Target, an Rrf2 family transcriptional regulator from Christensenella hongkongensis: MQLTITTDYAIRLVLYLALNKGRIVPATEIAEKMGIPKKYLIATAHKVKAARLIKGHMGVRGGYSLMRKPEEISVLDIVTVTQGAIEIDRYRGRGENDSAPYAAHCPVKNFFRDIQQMIENRFGSMTIAQLMNTNET

Starting design, an 82-residue minibinder: DELERLYEESERLFIEVIGRGKVDPGDLEEVREAYREVSELIARLERLLARERDPDRRPTIRFLLMRSGRVRRRLAYILEKQ

Modelled complex:
Amino acid sequence: MQLTITTDYAIRLVLYLALNKGRIVPATEIAEKMGIPKKYLIATAHKVKAARLIKGHMGVRGGYSLMRKPEEISVLDIVTVTQGAIEIDRYRGRGENDSAPYAAHCPVKNFFRDIQQMIENRFGSMTIAQLMNTNET
Amino acid sequence: DELERLYEESERLFIEVIGRGKVDPGDLEEVREAYREVSELIARLERLLARERDPDRRPTIRFLLMRSGRVRRRLAYILEKQ
Repeated sequence: MQLTITTDYAIRLVLYLALNKGRIVPATEIAEKMGIPKKYLIATAHKVKAARLIKGHMGVRGGYSLMRKPEEISVLDIVTVTQGAIEIDRYRGRGENDSAPYAAHCPVKNFFRDIQQMIENRFGSMTIAQLMNTNET
Repeated sequence: DELERLYEESERLFIEVIGRGKVDPGDLEEVREAYREVSELIARLERLLARERDPDRRPTIRFLLMRSGRVRRRLAYILEKQ
């Protein structure tokens, strides 16, 4: 139910690439500047590549670069690819047996579903571009 | 490339429904149309996943299914609250 360290590292990784858009950023630079242990950086980048947010470059001048515009990358995309979900709703809305009669009318289930929707909407509307600009407010 | 086209459609729907909120939740026909679009997208992604054998492409398809599923659940939630 909490954000994992991998998710934290992934947000830092993507943010740093967005701040350095236009170049390939060496893994050692990202690790050093964002405080990410090098071995965890590589594992984290591997996961983030599945969402096609970043791409890897091989060789001595290798590293990572951003594949999407910062305004098109949500925090929710990063959470999704690194840990799947932040679910507080016991009922995932799947299968007929997951919706037992008491669950269909349960005020507690409705409350958690409402909270789950608020969380996903907030993370989904928070972009990397907005994180780049937080110091301006 | 079919995966790339599906990726872009998933991204557009996500931005319109969750990111920028351009789909007006008070306009039920717009919400129902978006629900139909994302449902078709999910079906296409499921068929692609069933036949995709490249281990480098399958995780992307799973990511798109999770993101598109959230969009559909958001739209269903909006319809339920009406």

The site on the target is mostly helical. Ala51, Leu76, Thr80 and Gly124 offer uncharged surface, with acidic Glu72, Asp77, Asp114 and Glu120 and basic Arg52, Arg68 and Arg113 around them. The binder meets it with helices 1 and 3. All structures and outcomes here are computed predictions, not laboratory measurements. Each trial is compared with the parent, the best design so far.

Trial 1 makes the swaps Y7L and Y77F. Binder Tyr7 hydrogen-bonds to the target's Ala51 backbone and touches Arg52 and Arg68, while binder Tyr77 hydrogen-bonds to target Asp114. The modelled interaction gets much weaker. The leucine reaches only target Arg52, and the phenylalanine just grazes its neighbours. Losing the hydroxyls probably hurts, though the two effects cannot be separated.

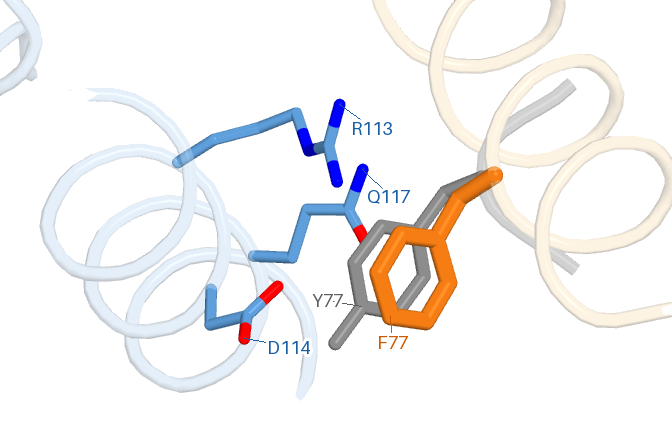
Y77F beside target Arg113, Asp114 and Gln117, with the old side chain gray, the new one orange and target residues blue. Only one of the repeated predictions is pictured each time, with dashes for its possible hydrogen bonds; a bond that most other predictions lack is treated as absent in the text.

Trial 2 tries P59E in helix 3, where the proline brushes target Ala50. This is expected to reduce affinity. The glutamate only skims target His46 and Ala50, so the contacts leave the loss unexplained.

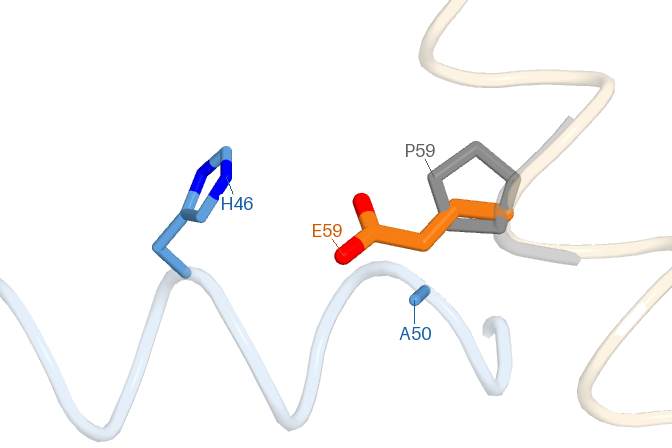
P59E near target His46 and Ala50.

Trial 3 combines F63L, R67H, R74K and E80D on helix 3. The phenylalanine rests on target Ala51, Asp77, Thr80 and Val81, and the others meet target Asp77, Asn121 and Arg113, respectively. Predicted affinity falls sharply, and the binder cannot be placed reliably. Every side chain gets shorter, which may put several partners out of reach.

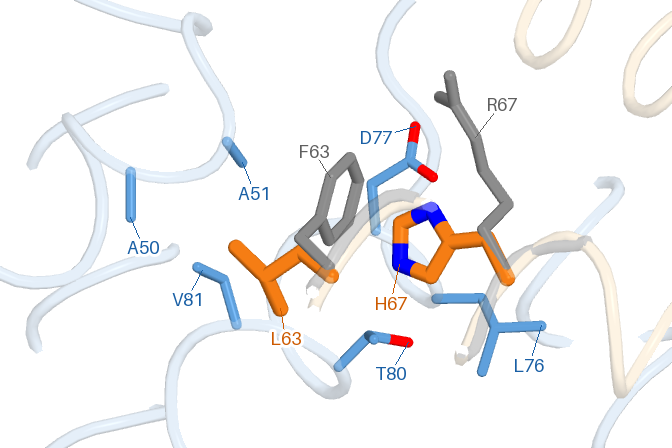
F63L and R67H overlaid on the parent's pose, near target Ala51, Asp77 and Thr80.

Trial 4 pairs R67E with R70Y. Binder Arg67 forms a salt bridge with target Asp77. Binder Arg70 forms one with target Glu120 and hydrogen-bonds to target Thr80 and the Gly84 backbone. The modelled interaction is far weaker, with no dependable bound arrangement. An acid facing target Asp77 could be repelled, but neither swap is tested alone.

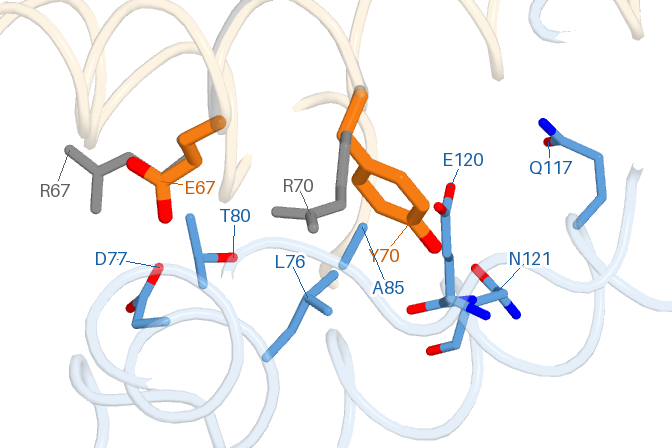
R67E and R70Y overlaid on the parent's pose, near target Asp77, Thr80 and Glu120.

Trial 5 is R70I, replacing an arginine that also leans on target Leu76. Expected affinity is about unchanged, so the parent stays. The isoleucine touches target Leu76, Ala85 and Glu120, and binder Arg73 takes over the salt bridge. Nonpolar contact and a substitute charge may offset the lost hydrogen bonds.

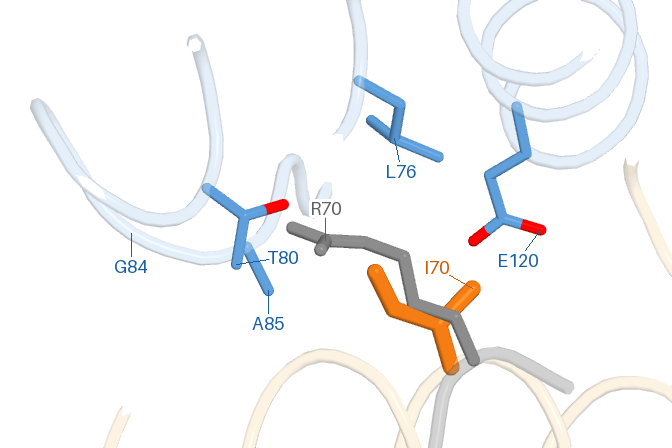
R70I among target Leu76, Thr80, Ala85 and Glu120.

Trial 6 makes I18R in helix 1, where the isoleucine sits against target Gly124. The modelled interaction holds roughly steady, and the swap is not kept. Arginine preserves the contact, probably through its hydrocarbon stem.

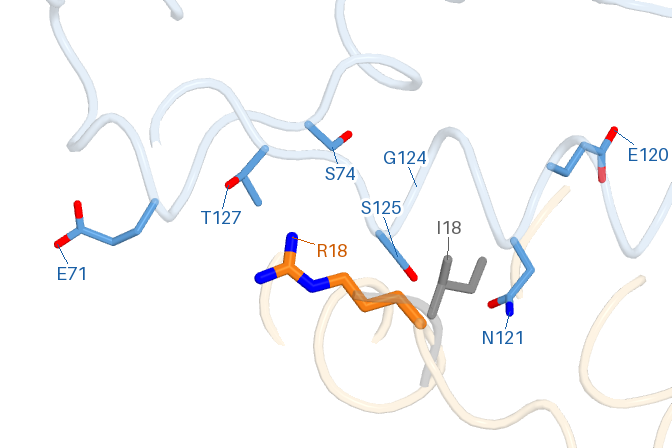
I18R near target Gly124 and Ser125.

Trial 7 brings R57L, T60V, R74K and K81P. In order, the old residues lie near target Arg52, hydrogen-bond to its Ala50 backbone, touch its Asn121 and pair with its Asp114. The set is expected to reduce affinity greatly, and the binder's position becomes uncertain. Valine lacks threonine's hydroxyl and proline lacks lysine's charge, which may outweigh any relief of repulsion at target Arg52.

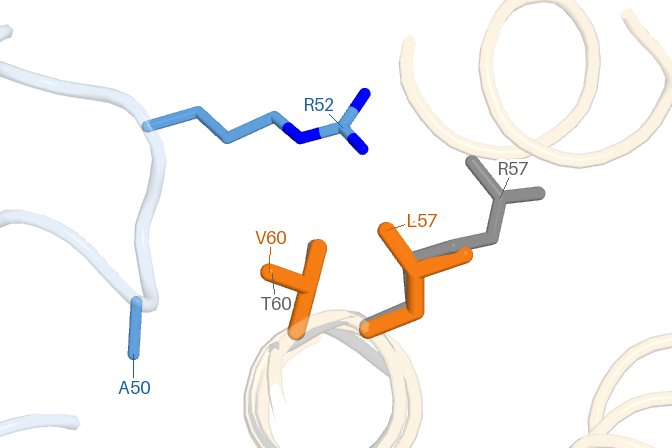
T60V and R57L overlaid on the parent's pose, beside target Ala50 and Arg52.

Trial 8 tests E4Q, I15Y, R67M and E80R. Binder Glu4 grazes target Arg52, binder Ile15 has no steady partner, and the last two positions form salt bridges with target Asp77 and Arg113. The modelled interaction weakens severely, leaving no trustworthy complex. Plausibly both bridges are missed, and the new arginine repels target Arg113.

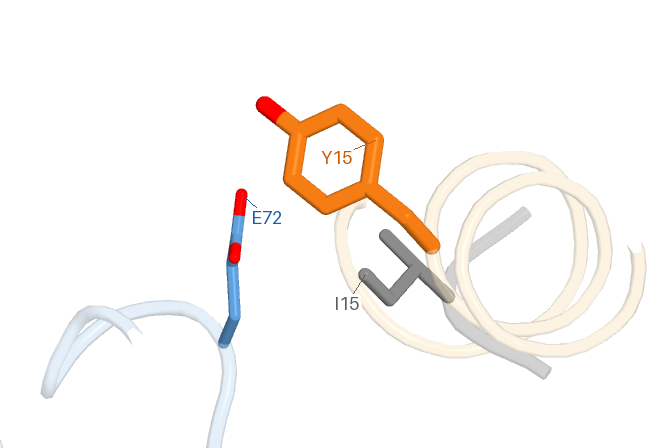
I15Y overlaid on the parent's pose, near target Glu72.

Trial 9 applies L3A, E4F, F63N and M66E. The first two positions border target Arg52, while binder Phe63 and Met66 both cover target Thr80. A large drop in affinity is predicted, with no clear docking arrangement. Putting polar groups where hydrophobic ones meet the target is a likely cause.

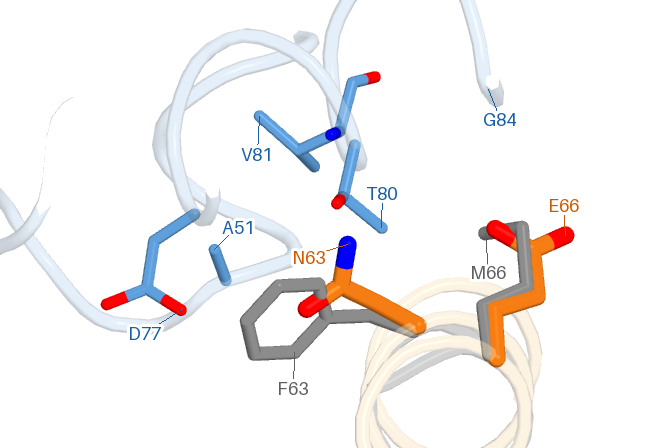
F63N and M66E overlaid on the parent's pose, near target Ala51, Thr80 and Gly84.

Trial 10 makes L3V, E11K, F14Y and F63L. In order, the old residues touch target Arg52, pair with its Arg68, cover its Ser74, Leu76 and Gly124, and span its Ala51 and Thr80. The modelled interaction gets much weaker. The lysine pairs with target Glu72 and the tyrosine hydrogen-bonds to the target's Gly124 backbone, but the swapped positions lose target Arg52, Ser74, Leu76 and Ala51. The new polar bonds apparently cannot repay the lost packing.

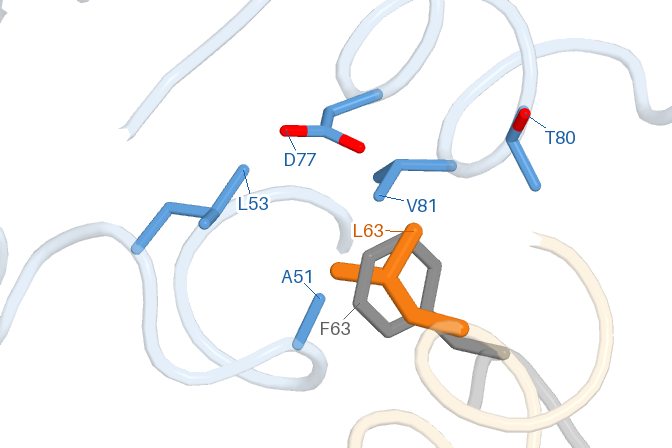
F63L near target Ala51, Asp77, Thr80 and Val81.

Trial 11 is R74Q, at an arginine lying against target Asn121. Affinity is expected to fall. Glutamine makes only glancing contact with target Gln117, Glu120 and Asn121, suggesting that arginine's reach or charge matters here.

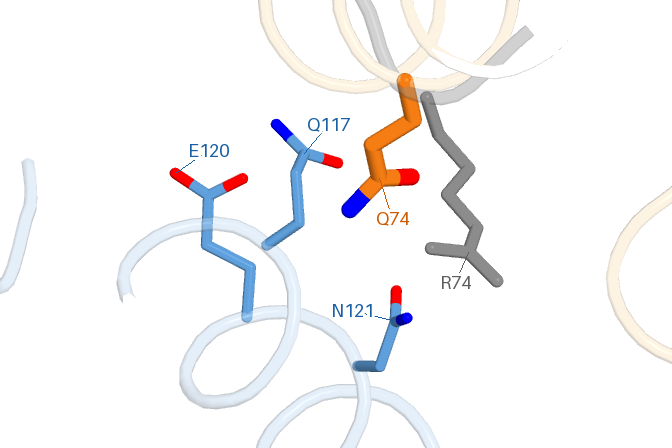
R74Q facing target Gln117, Glu120 and Asn121.

Trial 12 groups E4Q, I18V, R57E and Y77R. Binder Glu4 and Arg57 lie near target Arg52, the isoleucine touches target Gly124, and the tyrosine spans target Arg113, Asp114 and Gln117. Modelled binding is far weaker, and no reliable placement emerges. Trading a ring for a positive charge beside target Arg113 is one suspect.

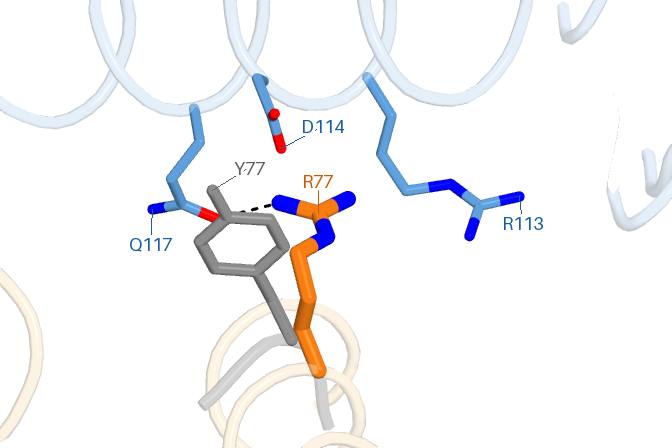
Y77R beside target Arg113, Asp114 and Gln117.

Trial 13 tries E11L in helix 1. The glutamate pairs with target Arg68 and sits close to target Glu72. The swap is expected to enhance affinity, and this design becomes the parent. Leucine rests on target Glu72, while binder Glu8 picks up target Arg68. The likely gain is removing a repulsion while another acid supplies the salt bridge.

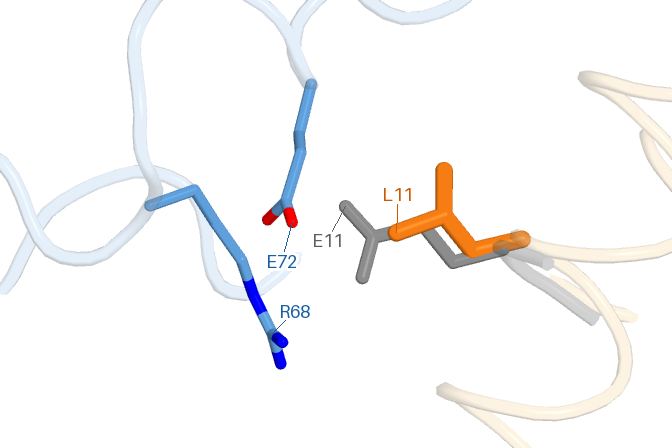
E11L near target Arg68 and Glu72.

Trial 14 introduces E2R, Y7F, R70W and R74A. The glutamate has no steady partner, the tyrosine hydrogen-bonds to the target's Ala51 backbone, and both arginines now pair with target Glu120. Predicted affinity drops steeply, and the bound geometry is unresolved. Stripping several polar anchors at once may explain it, as may tryptophan's bulk.

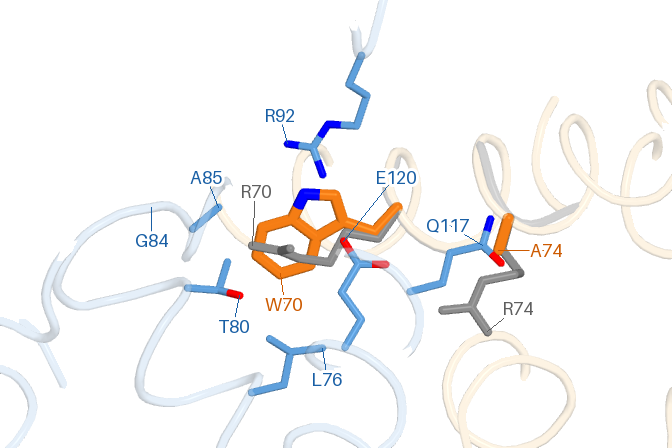
R70W and R74A overlaid on the parent's pose, near target Thr80, Gln117 and Glu120.

Trial 15 pairs L3K with F14N. The leucine touches target Arg52, and the phenylalanine covers target Ser74, Leu76 and Gly124. The result is a much weaker modelled interaction. Neither new residue holds a steady contact. Lysine is probably repelled by target Arg52, and asparagine seems too small and polar to replace the ring.

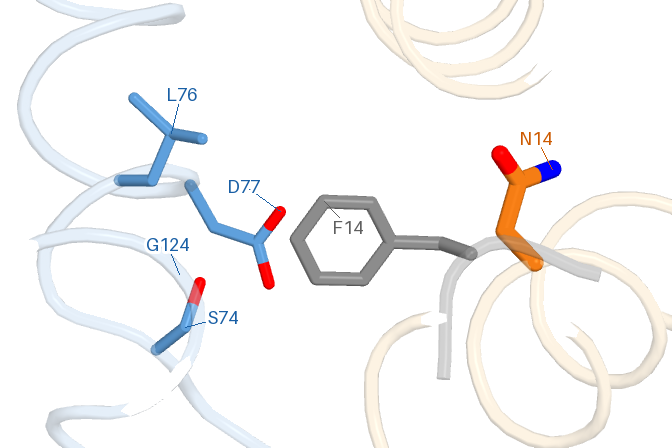
F14N near target Ser74, Leu76 and Gly124.

Trial 16 combines R62E and R70Y. Binder Arg62 has no lasting target contact, whereas binder Arg70 engages target Leu76, Thr80, Gly84 and Glu120. The modelled interaction gets stronger, and both swaps are carried forward. The tyrosine lies against target Leu76, Thr80, Ala85 and Glu120, hydrogen-bonding to Thr80 and the Ile86 backbone, while binder Arg73 supplies the salt bridge. The glutamate stays off the target, so the ring is the likelier contributor, though it is not isolated. This also points to R67E as the problem in trial 4.

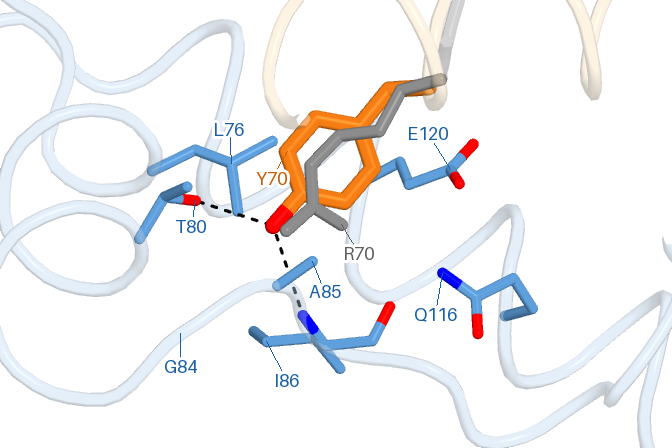
R70Y among target Leu76, Thr80, Ala85, Ile86 and Glu120.

Trial 17 makes L11T, E30A, E33A and M66I. The leucine touches target Glu72, the helix 2 glutamates have no steady partners, and the methionine covers target Thr80, Gly84 and Ala85. Together the swaps are expected to enhance affinity, and all are kept. Threonine still meets target Glu72, now joined by binder Ile15, and the new isoleucine retains target Thr80 and Ala85. The contacts do not clearly explain the gain, and no single swap can take the credit.

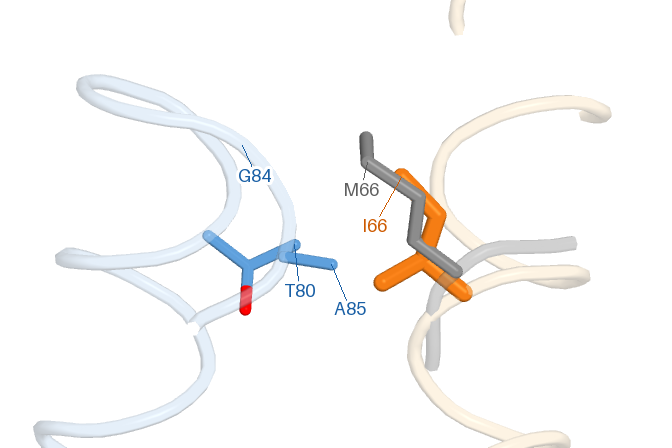
M66I beside target Thr80, Gly84 and Ala85.

The trial 17 design is the best overall, with a far stronger modelled interaction than the start. Its net changes are E11T, E30A, E33A, R62E, M66I and R70Y.

Final design: DELERLYEESTRLFIEVIGRGKVDPGDLEAVRAAYREVSELIARLERLLARERDPDRRPTIEFLLIRSGYVRRRLAYILEKQ

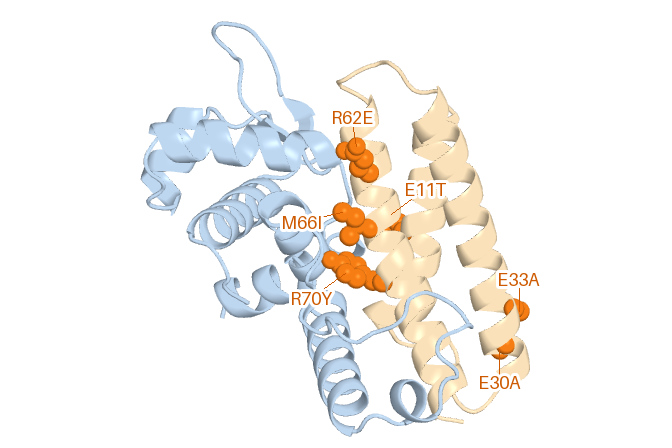
The final complex, with the target pale blue, the binder pale orange and side chains that differ from the start as orange spheres.

Against this target, the predictions favor a hydrophobic centre on the binder: Phe14 over target Leu76 and Gly124, with binder Phe63 and a nonpolar residue at 66 around target Thr80. Binder position 70 accepts arginine or isoleucine, but the best designs use tyrosine, which combines packing with a hydrogen bond. Position 11 seems to prefer a neutral side chain beside target Glu72, while position 18 tolerates isoleucine or arginine.

Around that centre, they favor keeping binder Leu3, the hydroxyls of Tyr7, Thr60 and Tyr77, and the long Arg74. Charges are best matched to their partners, with binder Arg67, Arg73, Glu80 and Lys81 facing target Asp77, Glu120, Arg113 and Asp114, respectively. They argue against shrinking the aromatic residues, making the central phenylalanines polar, or reversing the charges at binder positions 67 and 80, although much of that evidence comes from swaps made together.